Editing a minibinder against a bacterial pterin pyrophosphokinase

The target is 2-amino-4-hydroxy-6-hydroxymethyldihydropteridine pyrophosphokinase, from Bacteria.

Target sequence: MLKAYVALGANLGEPALQIEAALNRLAQLPETRLPARSRLYRSAPLGPAGQPDYCNAVAALETGLEPHALLDHLQAIERDAGRVRGERWGARYLDLDLLLHGDCRIDDERLKLPHPELANRVFVLQPLAEIAPALELPGHGPISARLAALPHWEIAPWA

Starting binder: RNAYEEEKARGHAQWLELFERDGEEALRQARESVARTPEGTLQYEHYRMMAAELARRLRRLRAQ

Here is the predicted structure of the unmutated complex.
Amino acid sequence: MLKAYVALGANLGEPALQIEAALNRLAQLPETRLPARSRLYRSAPLGPAGQPDYCNAVAALETGLEPHALLDHLQAIERDAGRVRGERWGARYLDLDLLLHGDCRIDDERLKLPHPELANRVFVLQPLAEIAPALELPGHGPISARLAALPHWEIAPWA
Amino acid sequence: RNAYEEEKARGHAQWLELFERDGEEALRQARESVARTPEGTLQYEHYRMMAAELARRLRRLRAQ
């Protein structure tokens, strides 16, 4: 069992419901436990009011799945979210990003680990810091120092 | 591609769409968004920029 981190984001439809459903699906993956998950976080869209807020969360997994096998499952969850809502292929209401998988380093056509934007996204780092406050970001040092150095993105717990 | 830049472009277009329907309402909403958003955030800077742009557009429209 190795520790993996997955970022969840939704920016269309009913984003909080999609993320909660995805978290339930992650907890049911084969060879996998979900020992921790962040709260849901919201941030205002940059357009006028009337669009759903962004909703983001991070999950900590302990998994026996190899990185590409876990990725296959993440992609299946994303596809099912679109099918459940009746959306056409190619439209996404839910994004699942594999951030880290143990100490794996992968750089291929399907998967890059560590995730190349991990250290650059406040809406990932804020929920990640909640559940992994002592995490050292590969190549970027303590998560709290990195978060303080980034341009501020207004973000708060969803509810 | 930077997710912040894509969201900024989408937001900008949505503000202009609202302006075309009701320019005074668009400006009012942009100013309210500035007022309720913490300074120093990317959202604050975007709303402030939009409020300034919508105000300029409204002045030009009224001058016609």
């Amino acid at each position: 069992m190795l520790k993996a981190y997955v970022a969840l984001g939704a920016n269309l439809g009913e984003p909080a419901l999609q993320i909660e459903a995805a978290l339930n699906r992650l907890a049911q993956l084969p060879e996998t436990r979900l020992p921790a998950r962040s709260r849901l976080y919201r941030s205002a869209p940059l357009g006028p009011a009337g669009q759903p807020d962004y909703c983001n969360a991070v999950a900590a997994l302990e998994t026996g799945l190899e990185p590409h096998a876990l990725l296959d499952h993440l992609q299946a969850i994303e596809r099912d979210a679109g099918r459940v809502r009746g959306e056409r292929w190619g439209a996404r209401y839910l994004d699942l990003d594999l951030l880290l998988h143990g100490d794996c380093r992968i750089d291929d056509e399907r998967l890059k680990l560590p995730h190349p934007e991990l250290a650059n996204r406040v809406f990932v780092l804020q929920p990640l810091a909640e559940i992994a406050p002592a995490l050292e970001l590969p190549g970027h040092g303590p998560i709290s120092a990195r978060l303080a150095a980034l341009p501020h993105w207004e973000i708060a717990p969803w509810a | 591609r930077n997710a912040y830049e894509e969201e900024k472009a989408r937001g900008h277009a949505q503000w202009l769409e609202l302006f075309e329907r009701d320019g005074e309402e668009a400006l009012r909403q942009a100013r309210e968004s500035v007022a309720r958003t913490p300074e120093g955030t990317l959202q604050y800077e975007h709303y402030r920029m939009m409020a300034a742009e919508l105000a300029r557009r409204l002045r030009r429209l009224r001058a016609q």

Every structure and every outcome described here is computed; none has been measured.

The first mutant carries one edit, Q43E, near the start of the binder's helix 3. It is predicted to be strongly damaging. In the starting design, Q43 lies against L46, W153 and E154 of the target, and its side chain hydrogen-bonds to the backbone of E154. With glutamate there, the model finds no placement it trusts, so the new contacts can't be read. A likely reason is charge: the edit sets a negative side chain beside the target's own E154. The starting design remains the best design so far.

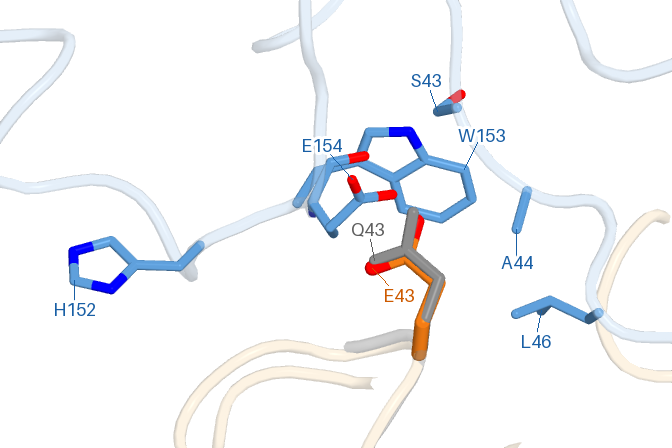
Close-up of Q43E, the variant laid onto the earlier design's pose, with the old side chain gray, the new one orange and target residues such as L46, W153 and E154 blue. Here and below, any dashes link polar atoms that lie close in one sampled model; the text goes by what most predictions agree on, which may be fewer bonds.

The next mutant combines Y4W in the N-terminal loop, W15M in helix 1 and R36M in helix 2. Together they underperform in silico by a wide margin. Y4 rests on the target's W153. W15 sits over G47 and P48, and its side chain hydrogen-bonds to the backbone of L46. R36 only grazes A49. The variant's pose is too uncertain to interpret. Methionine can't make the hydrogen bond that W15 makes, which may be part of the cost, but three edits came together and none can be blamed alone. Nothing is carried forward.

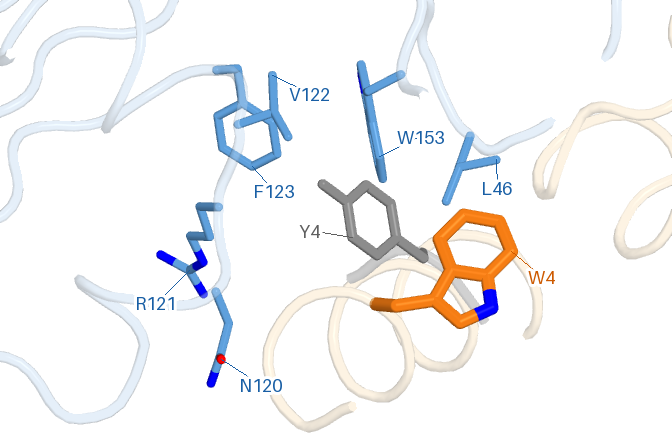
Close-up of Y4W, with target residues including R121, V122, F123 and W153.

Now a single edit in helix 2, Q29R. It is predicted to bind worse, though the drop is smaller than the previous two. Q29 is at the rim, with slight contact to P48 and A49, and the arginine version has no reliable pose. Perhaps a longer, charged side chain suits these two nonpolar neighbors less well than glutamine does. The starting design still stands.

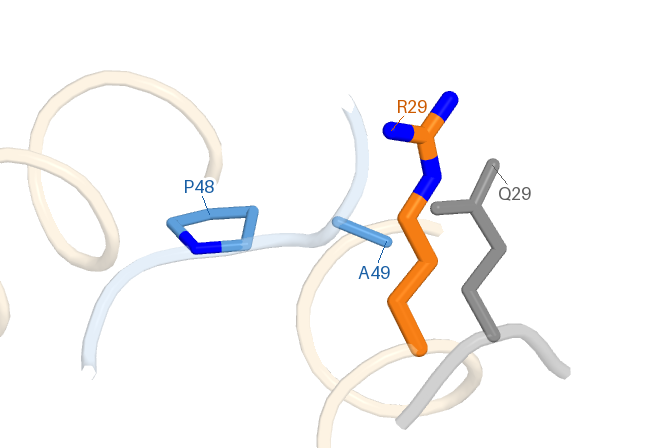
Close-up of Q29R, with target residues P48 and A49.

At the very first residue, in the loop, the edit is R1H. This one is predicted to strengthen binding, and it becomes the best design so far. Curiously, neither R1 nor H1 keeps a steady contact with the target here. The changes are next door: Y4 now reaches R121 and hydrogen-bonds through its side chain to the backbone of V122, while E6 forms a salt bridge with R121. In exchange, E7 gives up its contacts with L46 and Y54. The opposite charges of E6 and R121 plausibly help, but the contacts don't say why a change at residue 1 would bring them about.

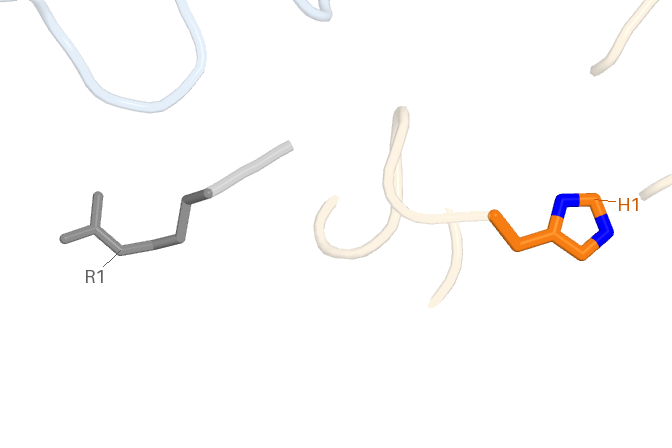
Close-up of R1H, the old binder laid onto the new pose, with no target residue close enough to be drawn.

With R1H in place, Q29R is tried again. It is inferior by the score, this time by a large margin. Q29 still makes only light contact, now with P48, A49 and G50 of the target, and the model again fails to place the arginine variant with confidence. The earlier inference still fits: a bulkier positive charge has little to gain beside these small or nonpolar residues. The R1H design stays in front.

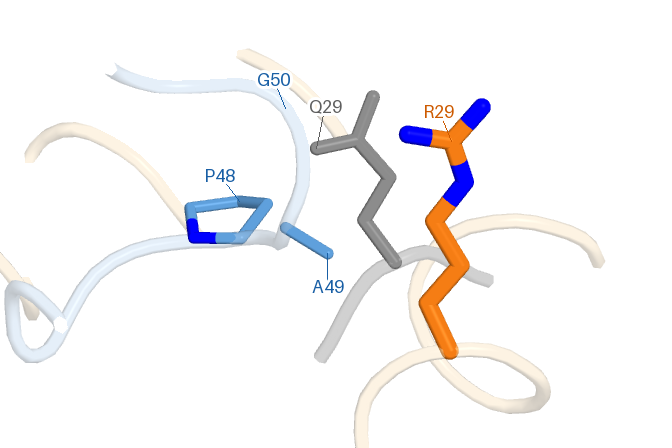
Close-up of Q29R in the R1H design, with target residues P48, A49 and G50.

The following mutant has the edit E7D, in helix 1. It is predicted to be severely damaging. In the R1H design, E7 forms a salt bridge with the target's R121 and lies against F123. Aspartate keeps the negative charge but is one carbon shorter, so reach is a reasonable suspect. That can't be checked directly, because the variant has no dependable pose. E7 is kept.

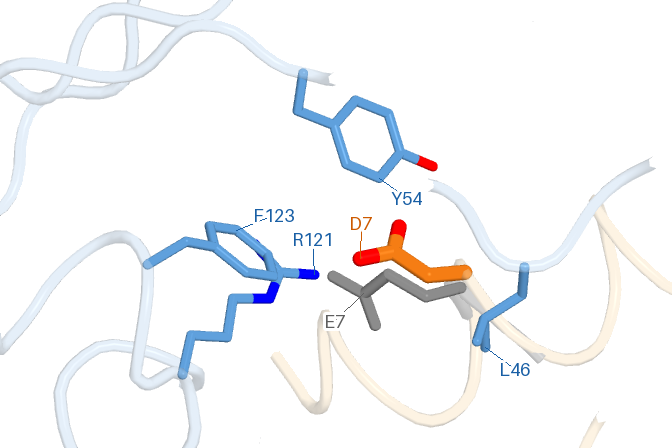
Close-up of E7D, the variant laid onto the earlier design's pose, with target residues L46, Y54, R121 and F123.

One turn further along helix 1, the edit is R10E. It is predicted to weaken binding greatly. On charge alone this is surprising: R10 sits near the target's R92, positive beside positive, and glutamate would replace that clash with an attraction. The prediction goes the other way, no trustworthy pose comes back, and the contacts offer no explanation. R10 stays.

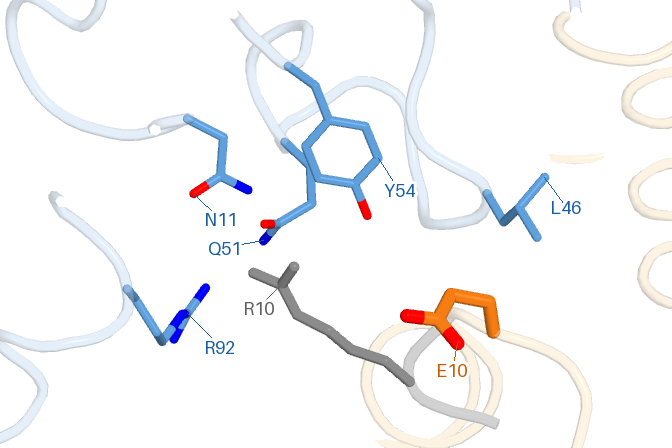
Close-up of R10E, the variant laid onto the earlier design's pose, with target residues including Q51, Y54 and R92.

Three edits come next: A3D in the N-terminal loop, Q14H in helix 1 and G40L in the loop before helix 3. The mutant underperforms heavily in silico. Q14 is the busiest of the three, lying against P48 and Q51 and hydrogen-bonding to Q51. A3 merely brushes N120, and G40 merely brushes H152. Disturbing Q14's polar contact could matter, but the variant's pose is unclear and the edits aren't separated. The best design so far is unchanged.

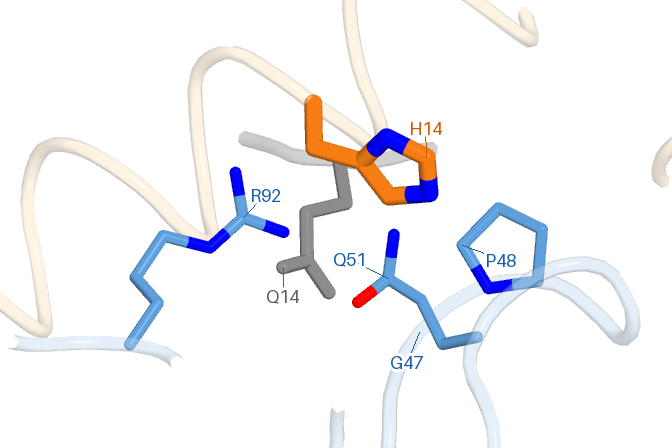
Close-up of Q14H, the variant laid onto the earlier design's pose, with target residues G47, P48, Q51 and R92.

Back at position 7, the edit is E7Q. It, too, is predicted to bind far worse. Here the pose can be read. E7's salt bridge with R121 and its contact with F123 are gone, and Q7 rests on Y54 instead. The E6 salt bridge with R121 disappears as well, as does Y4's hydrogen bond to the backbone of V122. A3 gains F123 and T41 gains H152, which evidently doesn't compensate in the model. Glutamine is close to glutamate in size but has no charge to offer R121, and that is the likely weakness.

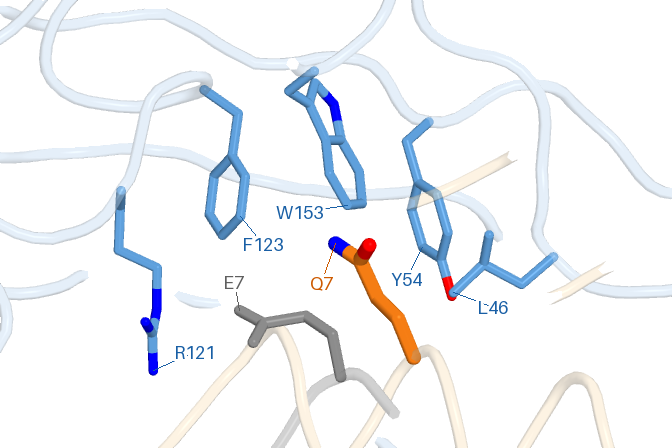
Close-up of E7Q, with target residues including Y54, R121 and F123.

In the N-terminal loop, the edit is A3P. It outperforms the previous best in silico, so the design to beat now carries R1H and A3P. The contacts say little about why. Proline skims N120 just as alanine did, and the one listed gain is distant, with the binder's P38 now resting on E154 of the target.

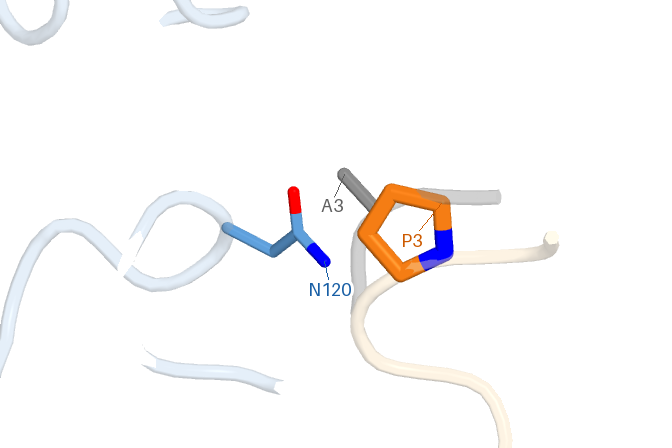
Close-up of A3P, with target residue N120.

The next mutant brings together E6D and E7R in helix 1 and Y47W in helix 3. It is predicted to be badly damaging, even though R7 makes many contacts. Before the edits, E7 lies on F123, E6 is just within reach of R121, and Y47 touches L46 while its side chain hydrogen-bonds to the backbone of P45. Afterward the whole pose shifts. R7 hydrogen-bonds to S43, N56 and the backbone of A44, and W47 covers L46 and G47 but loses the bond to P45. Also gone are Y4's bond to V122 and Q43's bond to E154. One plausible problem is that R7 puts a positive charge into a region that holds R121. The three edits can't be told apart, and none is kept.

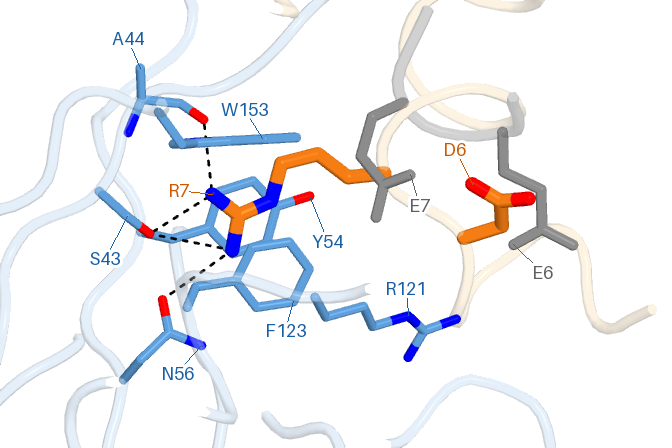
Close-up of E7R and E6D, with target residues including S43, N56, R121 and F123.

In helix 3, the edit is H46F. It is inferior by the score, and by a lot. Yet H46 sits on L46 of the target, and so does F46; Q14 even picks up G47. An aromatic ring on a leucine looks like sound chemistry, so the listed contacts don't account for the loss. H46 is retained.

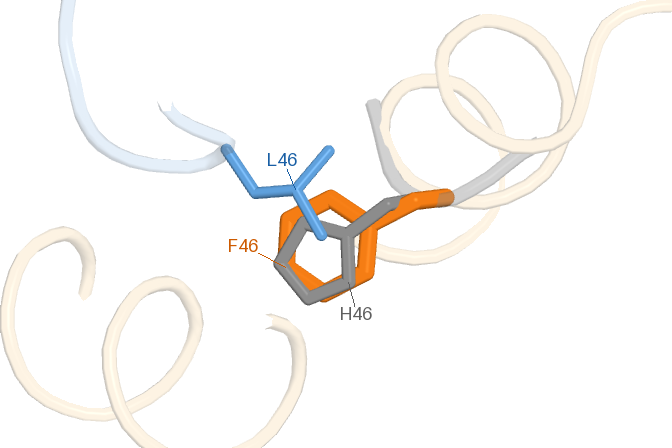
Close-up of H46F, with target residue L46.

At position 14, this time alone, the edit is Q14T. It is predicted to bind worse, though not drastically so. Q14 lies against P48 and Q51 and hydrogen-bonds to Q51. T14 loses that bond and only skims G47, P48 and Q51. Threonine is polar but shorter, and it probably can't reach as far. The design with R1H and A3P holds its place.

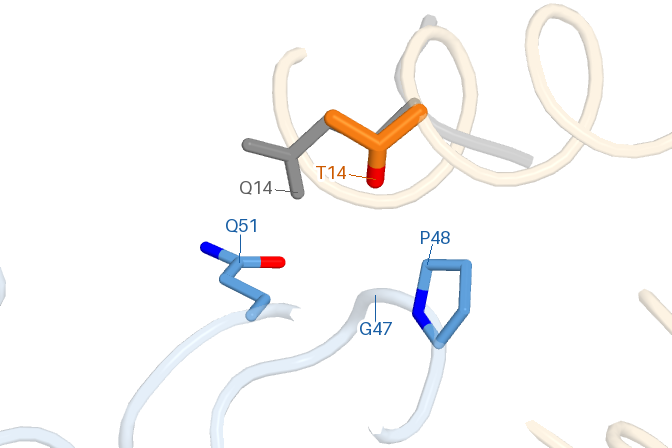
Close-up of Q14T, with target residues G47, P48 and Q51.

Three edits again: N2E and P3I in the N-terminal loop, and L42F at the start of helix 3. Together they are predicted to be advantageous, and all three are carried forward alongside R1H. Isoleucine now occupies position 3, where it rests on N120 and P151; the proline only grazed N120. F42 exchanges L42's contact with P151 for one with L46, stays on W153, and keeps its backbone-to-backbone hydrogen bond with H152. E2 has no steady contact, and neither did N2. Larger nonpolar side chains at 3 and 42 may account for the gain, but the edits aren't isolated.

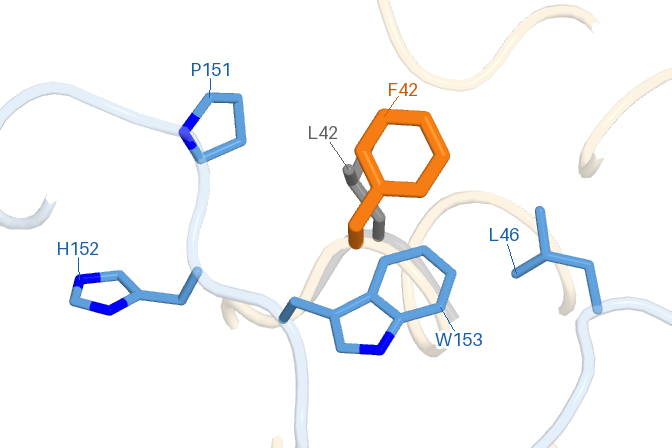
Close-up of L42F, with target residues L46, P151, H152 and W153.

In the loop before helix 3, the edit is T41D. It is predicted to weaken binding sharply. T41 rests on E154. D41 gains a hydrogen bond to H152, but it also brings a negative charge up to E154, and Q43 loses both its packing on E154 and its bond to that residue's backbone. Repulsion between like charges is the simplest reading. T41 remains.

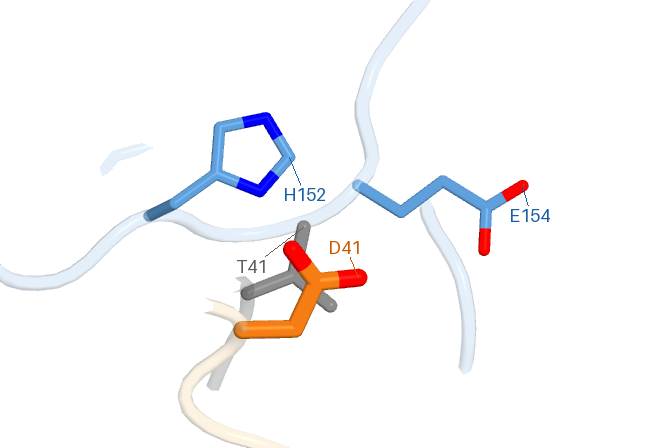
Close-up of T41D, with target residues H152 and E154.

The next mutant has E7D and Q14R in helix 1 and Y47R in helix 3. It falls far behind the best design so far in the predictions. D7 is placed with a salt bridge to R121 and still touches F123. R14 stays on P48 and Q51 but drops the hydrogen bond to Q51. R47 keeps its bond to the backbone of P45 but leaves L46, and K8 leaves L46 too. Less cover over a nonpolar leucine may be part of the cost, with no way to divide it among the edits.

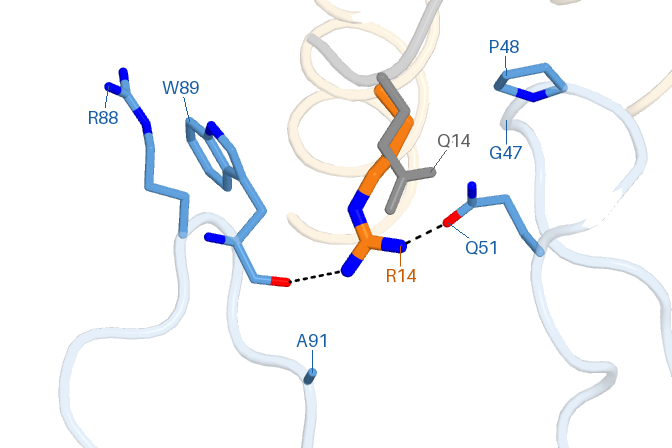
Close-up of Q14R, with target residues including P48, Q51 and R88.

Another triple: K8Q in helix 1, R36Y in helix 2 and Q43N in helix 3. It is predicted to be highly damaging. K8 lies along L46, R36 barely meets A49, and Q43 has its familiar place against L46, W153 and E154, with its bond to the backbone of E154. No firm pose emerges for the variant. Asparagine has the same chemical group as glutamine on a shorter arm, so lost reach at 43 is a fair guess, though not an isolated one.

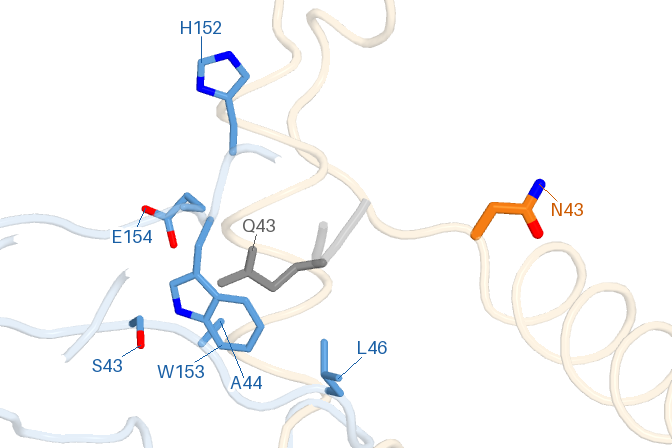
Close-up of Q43N, the variant laid onto the earlier design's pose, with target residues including L46, W153 and E154.

One more mutant joins R10Y, E17Y and L18V, all in helix 1. It underperforms in silico by a wide margin. R10 is only lightly in touch with Y54, E17 has no steady contact, and L18 rests on P48. The variant can't be placed confidently. Valine is smaller than leucine and might cover P48 less well, but the shared change at three positions leaves this open. The best design so far is not displaced.

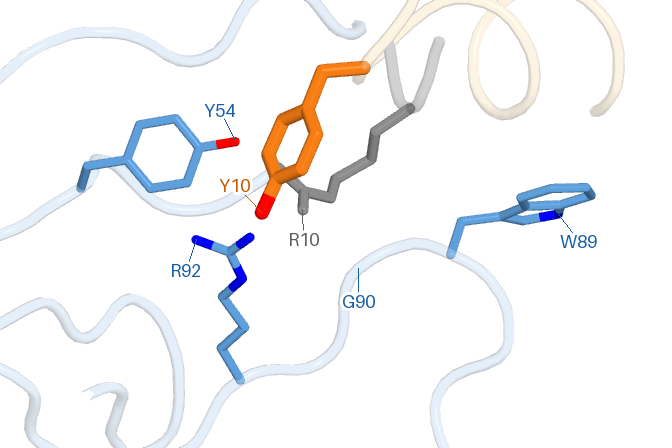
Close-up of R10Y, the variant laid onto the earlier design's pose, with target residues including Y54, W89 and R92.

That leaves the design with R1H, N2E, A3I and L42F as the overall best, predicted to be far better than the start. In its modelled complex, H1 also hydrogen-bonds to E117 of the target.

Final binder: HEIYEEEKARGHAQWLELFERDGEEALRQARESVARTPEGTFQYEHYRMMAAELARRLRRLRAQ

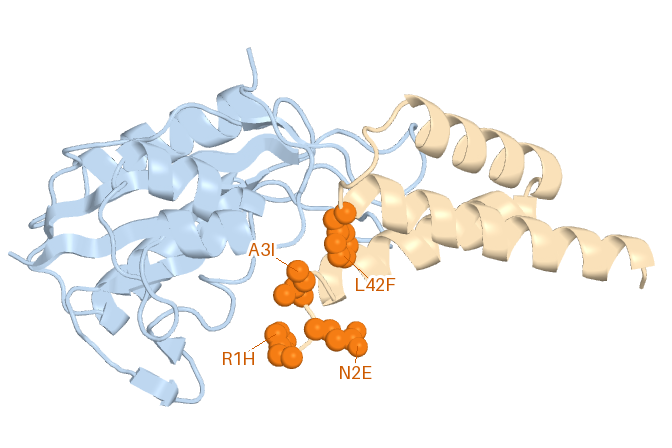
The whole final complex, target pale blue and binder pale orange, with the side chains that differ from the start as orange spheres.

So what does this target want from a binder? The predictions favor a negative patch on helix 1 facing R121, with glutamate at both 6 and 7. At 7, aspartate and glutamine each fare far worse as single edits; at 6, aspartate appears only in company, so that preference is less certain.

Around E154 they favor neutral side chains. Q43 and T41 both touch it, and adding a negative charge at either position is strongly disfavored. At 43, glutamine's length may matter too, though asparagine was only seen with other edits.

The L46 to P48 stretch is covered by K8, Q14, W15, L18, F42, Q43, H46 and Y47. Here the predictions favor glutamine at 14, long enough to hydrogen-bond with Q51; threonine does worse. Histidine at 46 is preferred to phenylalanine, for reasons the contacts don't show. Keeping W15, L18 and Y47 is the cautious choice, since their replacements came only in losing groups.

At the loop, Y4 meets R121, F123 and W153, and its one replacement also came in a group. Nonpolar bulk at 3, against N120 and P151, and an aromatic at 42, against L46 and W153, look favorable, but they arrived together with N2E. Histidine at 1 is favored on its own evidence.

Last, what to avoid: arginine at 29, which loses in two backgrounds, and glutamate at 10, however appealing it looks beside R92. More contacts aren't a safe guide either, as the mutant with R7 shows.